# Nanobody design against a Frankia DNA-binding protein

The target is a DNA-binding protein from Frankia, or possibly one domain of it.

Target sequence: MRGVDTSVLGSGRRRAQFLTDFGRGLAQSRGKDKQALAVLREAERLAPELVRTHPLVRETVAVMLQRARANVGGRDLRGLAYRMGIA

Starting nanobody, numbered sequentially along the chain: DVQLVESGGGLVQPGGSLRLSCAYSGSISDDDVIDWYRQAPGKERELVAGIARLPTTGADSTNYADSVKGRFTISRDSAKNTVYLQMNSLKPEDTAVYYCNALVYKGGGLYYYWGQGTQVTVSS

Predicted complex (target, then binder):
């Protein structure tokens, strides 16, 4: 059963921490919100509790919500914010 | 269209050094996440080190497993489309197949790609 994606096994929490830091950095970059969201959703997939309750990730998502246009990651971003308890 | 090719593995004595290379092609950019994993016989594949460059600063963001911090260094040469893993002070427990992995953002989605692996054996 080692044919599955090994990124979700024993090192998944450390990878999620790295991806949240990377995703937060992307969200500070001009024009990178779609990529930032994709990276933060991948981190959430790997370690849902860690990501959803992370104060700095919640802050990042809140800032992204303030600048989001309806059609640019809007439903996916609002879904993540809902799962984090901030929308 | 995305390929990752590892090289630089071999047999080395304890305390020795090796530099692994991961040459990449296709639509991989400096903004994508590139990682080294390793898998020892009978063990799970584990994340060793990762690198990604932030476009706003040009600086690499790096991450290491606790077991290799201070001994291994991940780096990138963008002109050669290559990521390196410099492995110093090698120990028998570093013996494993080392895999390059990329998490690539393209077409609005994230995709994982794996290389074929390169064997590192640390033995006296």
């Amino acid at each position: 059963m080692r044919g599955v994606d090994t990124s979700v096994l024993g090192s998944g929490r450390r990878r999620a921490q790295f991806l949240t830091d990377f995703g937060r950095g992307l969200a500070q970059s001009r024009g990178k919100d779609k990529q930032a969201l994709a990276v933060l959703r991948e981190a959430e997939r790997l370690a849902p509790e860690l990501v959803r309750t992370h104060p700095l990730v919640r802050e990042t998502v809140a800032v992204m919500l303030q600048r989001a246009r309806a059609n640019v990651g809007g439903r996916d971003l609002r879904g993540l914010a809902y799962r984090m308890g901030i929308a | 269209d995305v390929q990752l090719v590892e090289s630089g593995g071999g047999l080395v004595q304890p305390g020795g050094s090796l530099r692994l290379s991961c040459a990449y092609s296709g639509s991989i950019s400096d903004d994508d996440v590139i990682d080294w994993y390793r898998q020892a016989p009978g063990k799970e594949r584990e994340l060793v080190a990762g690198i990604a460059r932030l476009p706003t600063t040009g600086a690499d963001s790096t991450n290491y497993a606790d077991s290799v911090k201070g001994r291994f260094t991940i780096s990138r040469d963008s002109a050669k489309n290559t990521v390196y893993l410099q492995m110093n002070s090698l120990k028998p427990e570093d013996t494993a197949v080392y895999y390059c992995n990329a998490l690539v953002y393209k077409g609005g989605g994230l995709y994982y790609y794996w290389g074929q692996g390169t064997q590192v054996t640390v033995s006296s």

All structures and binding effects here are computed rather than measured, so they may be mistaken.

## Step 1: positions 33, 105 and 112

With phenylalanine in place of Val33, asparagine in place of Tyr105 and aspartate in place of Tyr112, the modelled interaction gets much weaker. No reliable binding pose emerges. Originally, Val33 in CDR1 rests on target Phe18 and Phe22, while Tyr112 in CDR3 hydrogen-bonds to target Arg15 and Glu42. Aspartate might repel that glutamate.

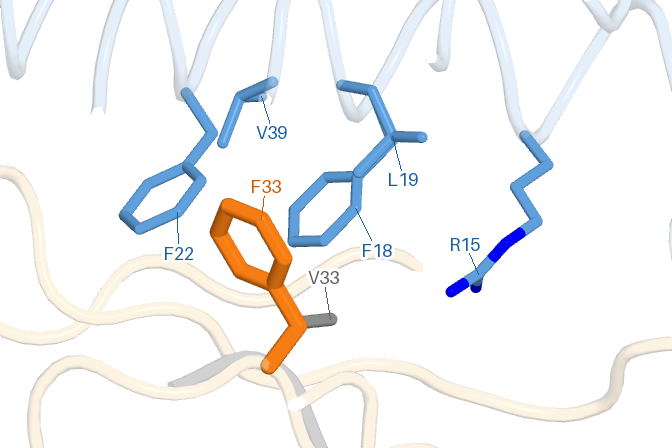
Phenylalanine in place of Val33, overlaid on the earlier pose near target Phe18 and Phe22, with the old side chain gray, the new one orange and target residues blue. Dashes in these pictures mark polar contacts in a single prediction; a bond that most other predictions lack is treated as absent in the text.

## Step 2: positions 31, 33 and 53

Asparagine in place of Asp31, tryptophan in place of Val33 and lysine in place of Arg53 weaken the modelled interaction. Position 31 loses its salt bridge to target Lys32. Trp33 still meets target Phe18 and Phe22, but its bulk may displace neighbours, since binder Leu103 leaves target Leu19.

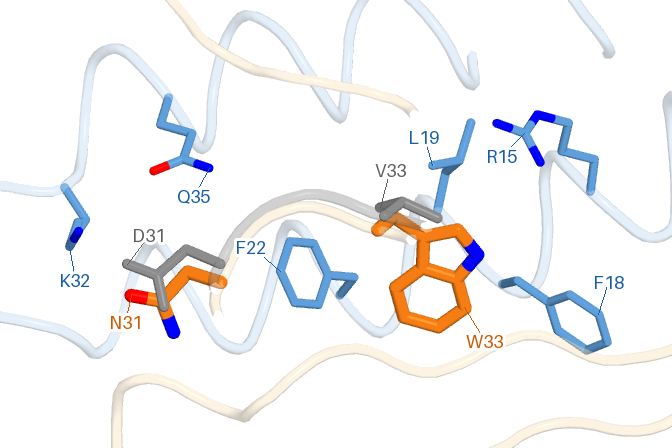
Tryptophan in place of Val33 and asparagine in place of Asp31, with target Phe18, Phe22 and Lys32.

## Step 3: positions 35, 54 and 56

Asparagine in place of Asp35, tyrosine in place of Leu54 and arginine in place of Thr56 leave the modelled interaction about the same. In CDR2, Tyr54 keeps leucine's contacts with target Phe22 and Gly25. The salt bridge from position 35 to target Arg15 disappears, perhaps offset by framework Tyr37 settling against that arginine. The starting design stays.

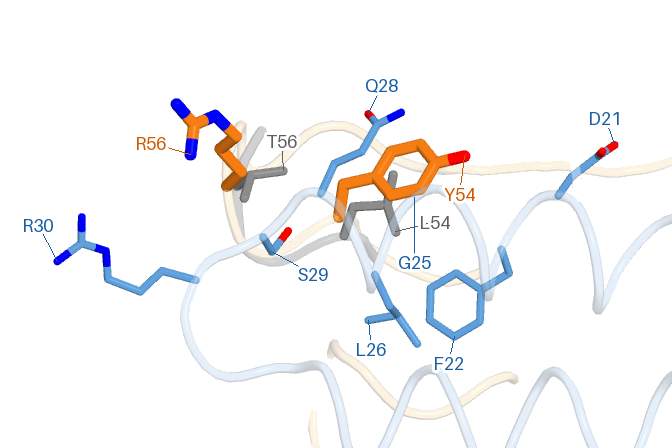
Tyrosine in place of Leu54 and arginine in place of Thr56, with target Phe22, Gly25 and Ser29.

## Step 4: positions 50, 52 and 112

The variant with leucine in place of Gly50, tyrosine in place of Ala52 and arginine in place of Tyr112 has a far weaker modelled interaction. It has no dependable pose. The small originals at 50 and 52 face target Phe18 and Phe22, where room may be scarce, and Arg112 would bring positive charge near target Arg15.

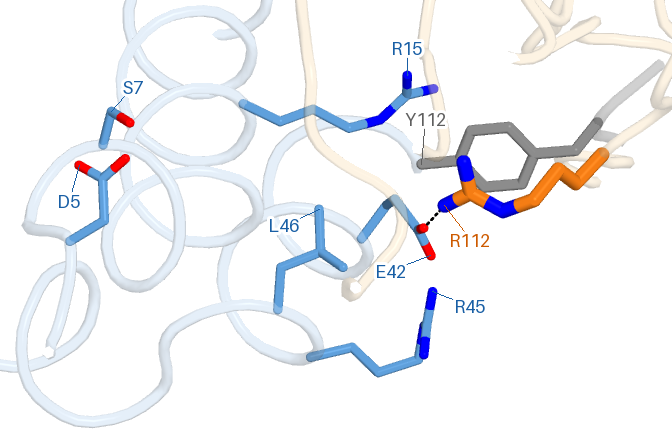
Arginine in place of Tyr112, with target Arg15, Glu42 and Arg45.

## Step 5: positions 56, 105 and 110

Given leucine in place of Thr56, tryptophan in place of Tyr105 and tyrosine in place of Leu110, the modelled interaction weakens. Trp105 loses target Ala38, and Tyr110 trades target Glu42 for Gln35. The larger CDR3 rings may fit this helix less well.

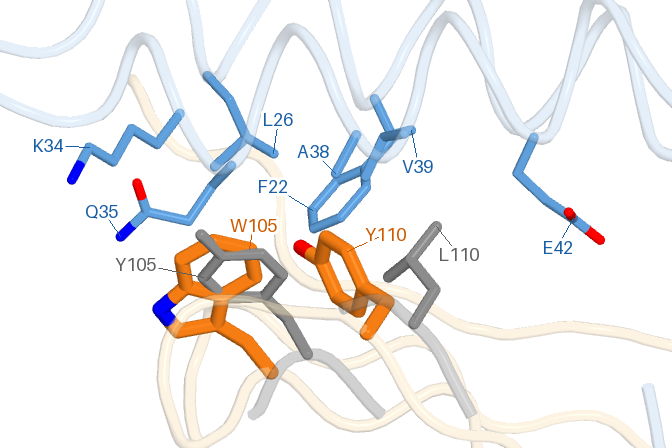
Tyrosine in place of Leu110 and tryptophan in place of Tyr105, with target Gln35, Ala38 and Glu42.

## Step 6: positions 51, 56 and 105

Leucine in place of Ile51, serine in place of Thr56 and alanine in place of Tyr105 give a weaker modelled interaction. Tyrosine spans target Lys34, Gln35 and Ala38, whereas alanine reaches only Gln35. The pose shifts and binder Tyr112 loses its hydrogen bond to target Arg15, although binder Asp66 gains a salt bridge to target Arg14.

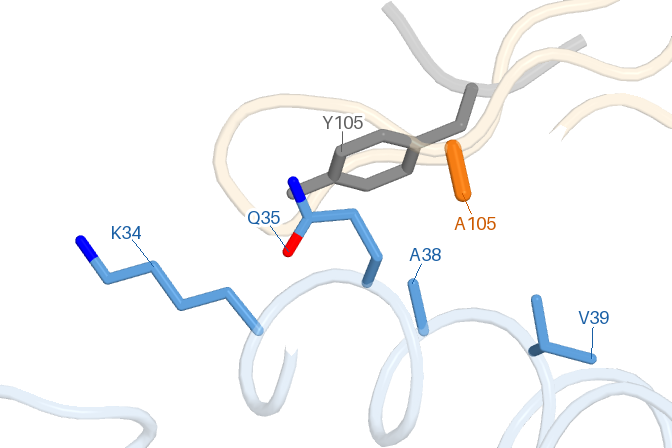
Alanine in place of Tyr105, with target Lys34, Gln35 and Ala38.

## Step 7: positions 50, 54 and 110

The combination of leucine in place of Gly50, alanine in place of Leu54 and phenylalanine in place of Leu110 weakens the modelled interaction sharply. The pose is too uncertain to read. Leu50 may crowd target Phe18, and Ala54 offers less nonpolar surface to target Phe22.

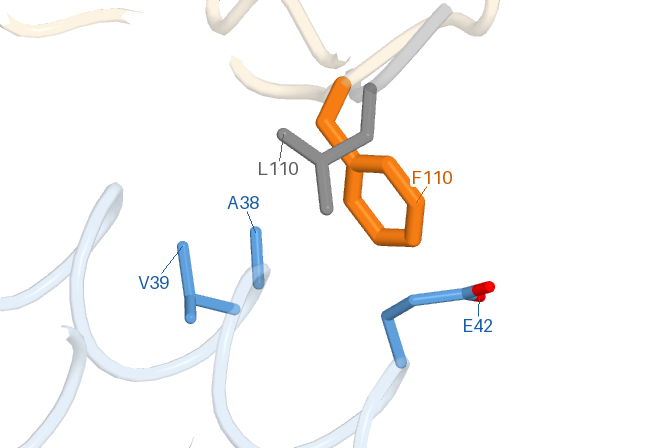
Phenylalanine in place of Leu110, with target Ala38, Val39 and Glu42.

## Step 8: positions 53, 54 and 110

With tyrosine in place of Arg53, phenylalanine in place of Leu54 and tyrosine in place of Leu110, the modelled interaction is weaker. Phe54 spreads onto target Phe18 and Asp21. Tyr110 hydrogen-bonds to target Gln35 but again leaves Glu42, and framework Leu47 loses its backbone hydrogen bond to target Arg14. The added contacts apparently do not compensate.

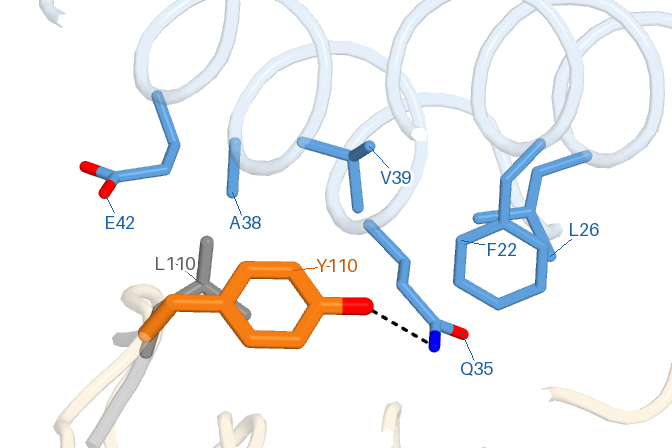
Tyrosine in place of Leu110, with target Gln35, Val39 and Glu42.

## Step 9: positions 35, 52 and 55

Tyrosine in place of Asp35, glycine in place of Ala52 and tyrosine in place of Pro55 make the modelled interaction far weaker. No convincing pose remains. Pro55 normally nestles against target Leu26 and Lys32, and replacing it while adding a flexible glycine may loosen CDR2.

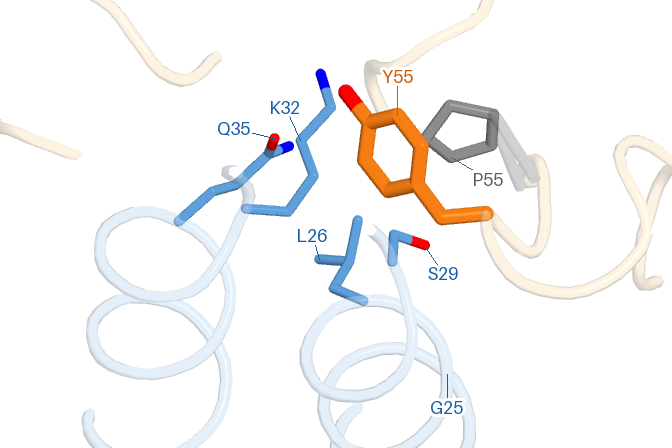
Tyrosine in place of Pro55, overlaid on the earlier pose near target Leu26, Ser29 and Lys32.

## Step 10: positions 56, 101 and 105

With asparagine in place of Thr56, glutamate in place of Asn101 and phenylalanine in place of Tyr105, the modelled interaction gets stronger. Where Asn101 only grazes target Arg15, glutamate forms a salt bridge. Asn56 turns simple packing into hydrogen bonds with target Gln28 and Ser29, the latter involving backbone. Phe105 keeps tyrosine's contacts, and binder Asp31 gains a backbone hydrogen bond to target Gln35. The new polar links plausibly explain the gain. All three mutations carry forward into the best design so far.

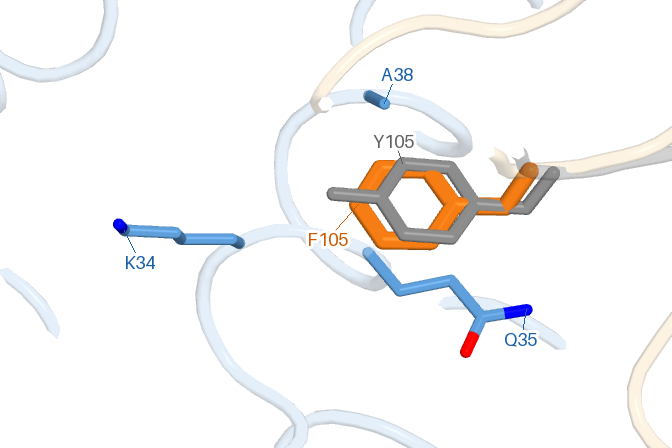
Phenylalanine in place of Tyr105, with target Lys34, Gln35 and Ala38.

## Step 11: positions 50, 55 and 110

Lysine in place of Gly50, arginine in place of Pro55 and proline in place of Leu110 leave the modelled interaction much weaker. No pose can be trusted. Long, charged side chains probably suit target Phe18 and Leu26 poorly, and proline may distort CDR3.

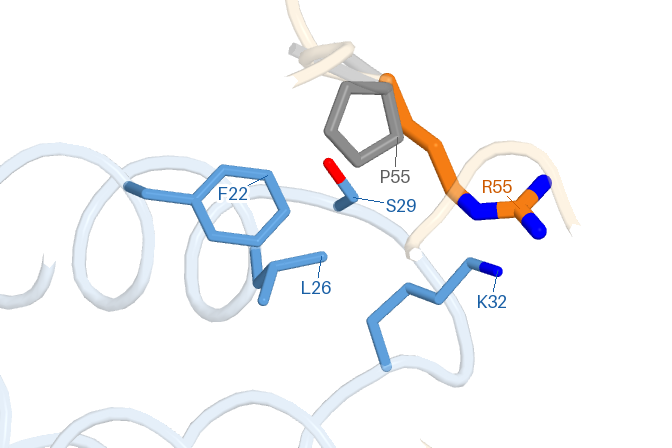
Arginine in place of Pro55, overlaid on the earlier pose near target Leu26, Ser29 and Lys32.

## Step 12: positions 54, 105 and 110

Under asparagine in place of Leu54, isoleucine in place of Phe105 and isoleucine in place of Leu110, the modelled interaction weakens greatly. Polar Asn54 lets go of target Phe22, and Ile105 moves from target Lys34 and Ala38 toward Phe22 and Val39. The backbone hydrogen bonds at binder positions 31 and 56 vanish. Ile110 keeps leucine's contacts, making it the less likely cause.

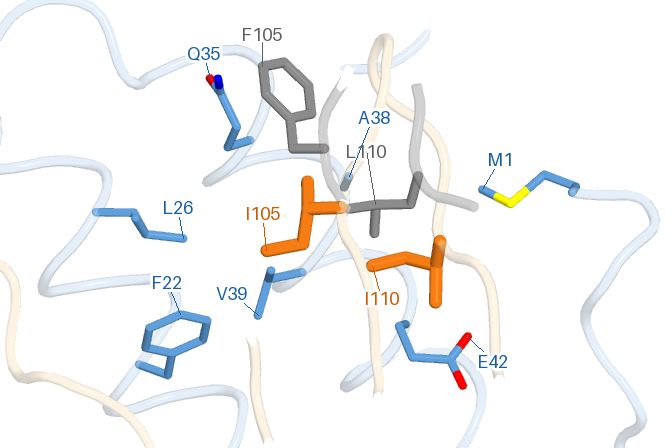
Isoleucine in place of both Phe105 and Leu110, with target Phe22, Gln35, Ala38 and Val39.

## Step 13: positions 54, 56 and 103

Tyrosine in place of Leu54, aspartate in place of Asn56 and isoleucine in place of Leu103 yield a weaker modelled interaction. Tyr54 still covers target Phe22, while Ile103 only brushes target Leu19. Asp56 swaps the hydrogen bonds to target Gln28 and Ser29 for one to the Arg30 backbone, possibly because its charged side chain cannot donate as asparagine does.

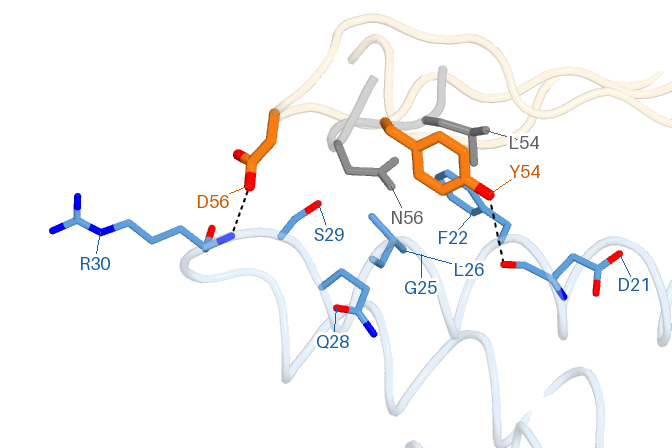
Aspartate in place of Asn56 and tyrosine in place of Leu54, with target Phe22, Gln28, Ser29 and Arg30.

## Step 14: positions 31, 50 and 103

Asparagine in place of Asp31, alanine in place of Gly50 and isoleucine in place of Leu103 strengthen the modelled interaction. Alanine's methyl group meets target Phe18, which glycine scarcely reaches, perhaps filling a small gap. Framework Ser61 joins it, and framework Tyr37 meets target Arg15. Asn31 gives up the salt bridge to target Lys32 but keeps the backbone bond to Gln35, while Ile103 loosens contact with target Leu19. Both also occur in variants predicted to be weaker, so Ala50 is a plausible but unproven driver. With all three mutations, this becomes the best design so far.

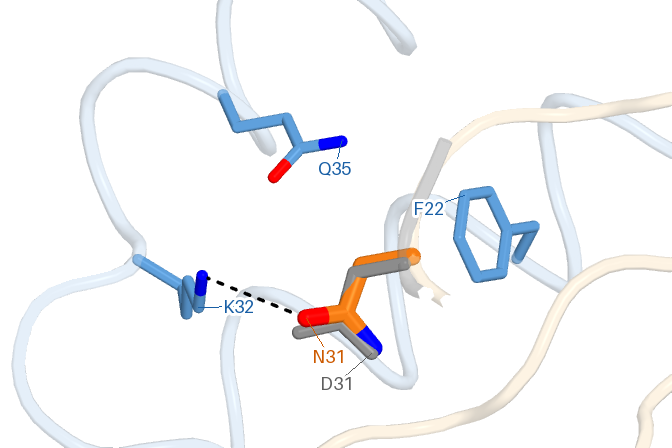
Asparagine in place of Asp31, with target Phe22, Lys32 and Gln35.

## Step 15: positions 32, 105 and 112

With alanine in place of Asp32, leucine in place of Phe105 and phenylalanine in place of Tyr112, the modelled interaction gets weaker. Lacking a hydroxyl, Phe112 cannot hydrogen-bond to target Glu42. Leu105 drifts off target Lys34 and Ala38 as isoleucine does, suggesting that a ring sits better there.

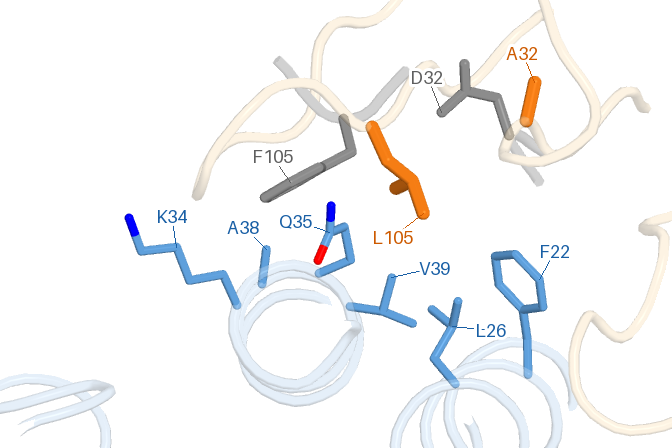
Leucine in place of Phe105 and alanine in place of Asp32, with target Phe22, Lys34, Gln35 and Ala38.

## Step 16: positions 103, 110 and 111

Histidine in place of Ile103, proline in place of Leu110 and leucine in place of Tyr111 produce a far weaker modelled interaction. As in the other Pro110 variant, there is no reliable pose. Losing leucine's fit against target Ala38, Val39 and Glu42 may contribute.

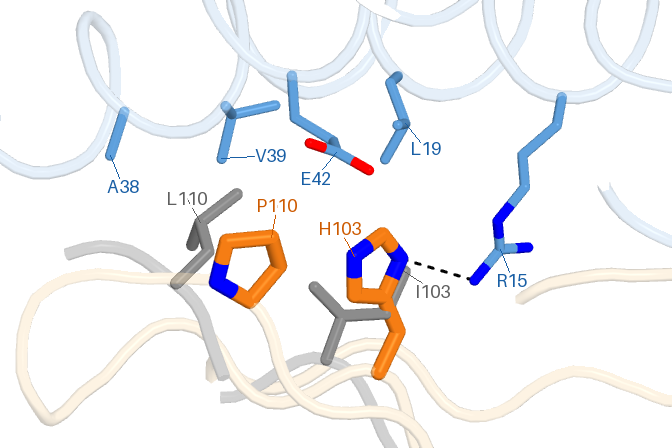
Proline in place of Leu110 and histidine in place of Ile103, with target Leu19, Ala38 and Val39.

## Step 17: positions 53, 101 and 113

After serine in place of Arg53, aspartate in place of Glu101 and leucine in place of Tyr113, the modelled interaction is weaker. Asp101 retains the salt bridge to target Arg15, and the other positions have little or no target contact. Binder Asn56 loses its backbone bond to target Ser29, but the mutated residues' contacts do not explain the result.

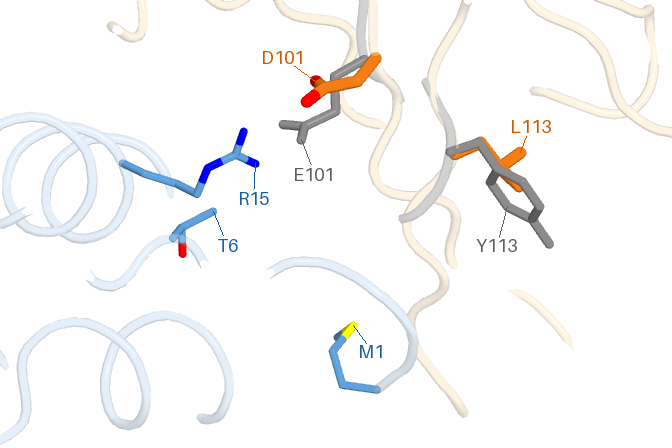
Aspartate in place of Glu101 and leucine in place of Tyr113, with target Thr6 and Arg15.

## Step 18: positions 31, 105 and 111

Glutamine in place of Asn31, tyrosine in place of Phe105 and phenylalanine in place of Tyr111 leave the modelled interaction essentially unchanged. Gln31 keeps the backbone bond to target Gln35, and Tyr105 matches phenylalanine's contacts, so its hydroxyl seems optional. Position 111 stays clear of the target. The step 14 design is kept.

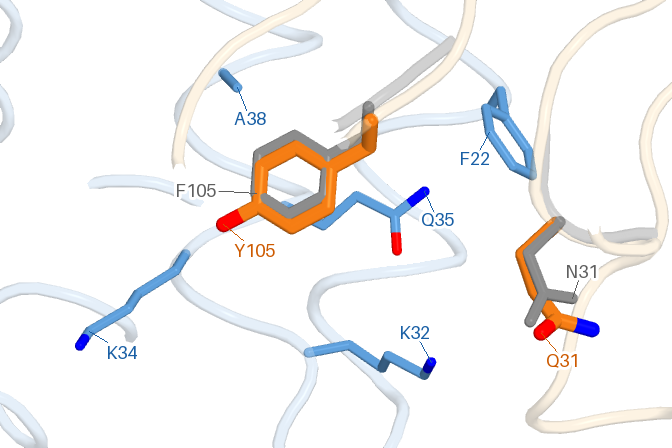
Tyrosine in place of Phe105 and glutamine in place of Asn31, with target Lys34, Gln35 and Ala38.

## Step 19: positions 33, 35 and 105

With leucine in place of Val33, proline in place of Asp35 and tryptophan in place of Phe105, the modelled interaction weakens. Leu33 and Trp105 preserve their contacts, but Pro35 loses the salt bridge to target Arg15. Framework Tyr37 also leaves Arg15, and Leu47 loses its backbone bond to target Arg14. Since step 3 tolerates losing that bridge, proline may be disturbing the local backbone too.

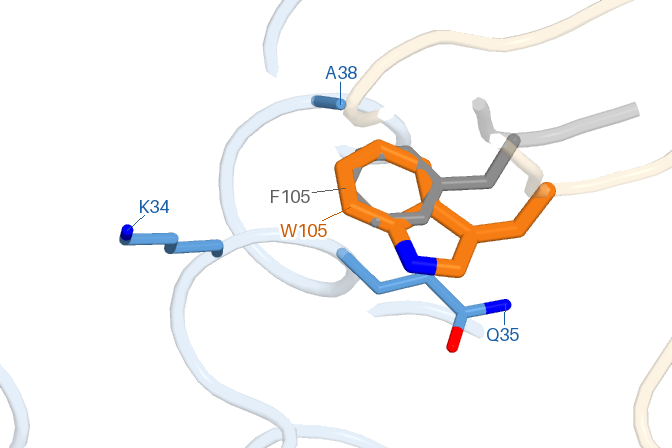
Tryptophan in place of Phe105, with target Lys34, Gln35 and Ala38.

## The final design

The overall best comes from step 14 and carries Asn31, Ala50, Asn56, Glu101, Ile103 and Phe105. Its modelled interaction is much stronger than the starting nanobody's, with moderate confidence in the interface.

Final sequence: DVQLVESGGGLVQPGGSLRLSCAYSGSISDNDVIDWYRQAPGKERELVAAIARLPNTGADSTNYADSVKGRFTISRDSAKNTVYLQMNSLKPEDTAVYYCEAIVFKGGGLYYYWGQGTQVTVSS

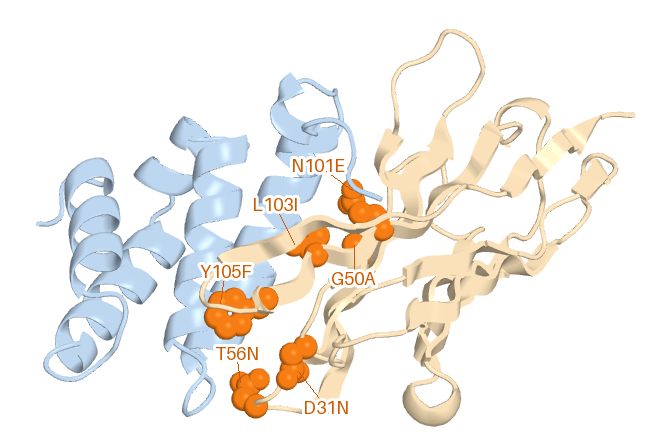
The final complex, with the target pale blue, the binder pale orange and side chains that differ from the start as orange spheres.

## What the predictions favor

Because mutations always come in groups, these preferences are inferences. Around target Phe18 and Phe22, the predictions favor compact nonpolar side chains at binder Val33, Ala50 and Ala52, with leucine or possibly tyrosine at 54. Target Arg15 suits acidic partners, here binder Asp35 and Glu101, supported by framework Tyr37 and Leu47. In CDR2, Pro55 fits against target Leu26, and Asn56 hydrogen-bonds to target Ser29.

Along the target helix from Lys34 to Glu42, the favored CDR3 has phenylalanine or tyrosine at 105, leucine at 110 and tyrosine at 112, whose hydroxyl reaches the glutamate. In CDR1, either asparagine or glutamine at 31 maintains the backbone bond to target Gln35.

The predictions argue against large residues at binder positions 33, 50 and 52, small or polar ones at 54, and replacing Pro55. They also disfavor proline at 35 or 110, rings at 110, charge at 112, and aliphatic residues or tryptophan at 105.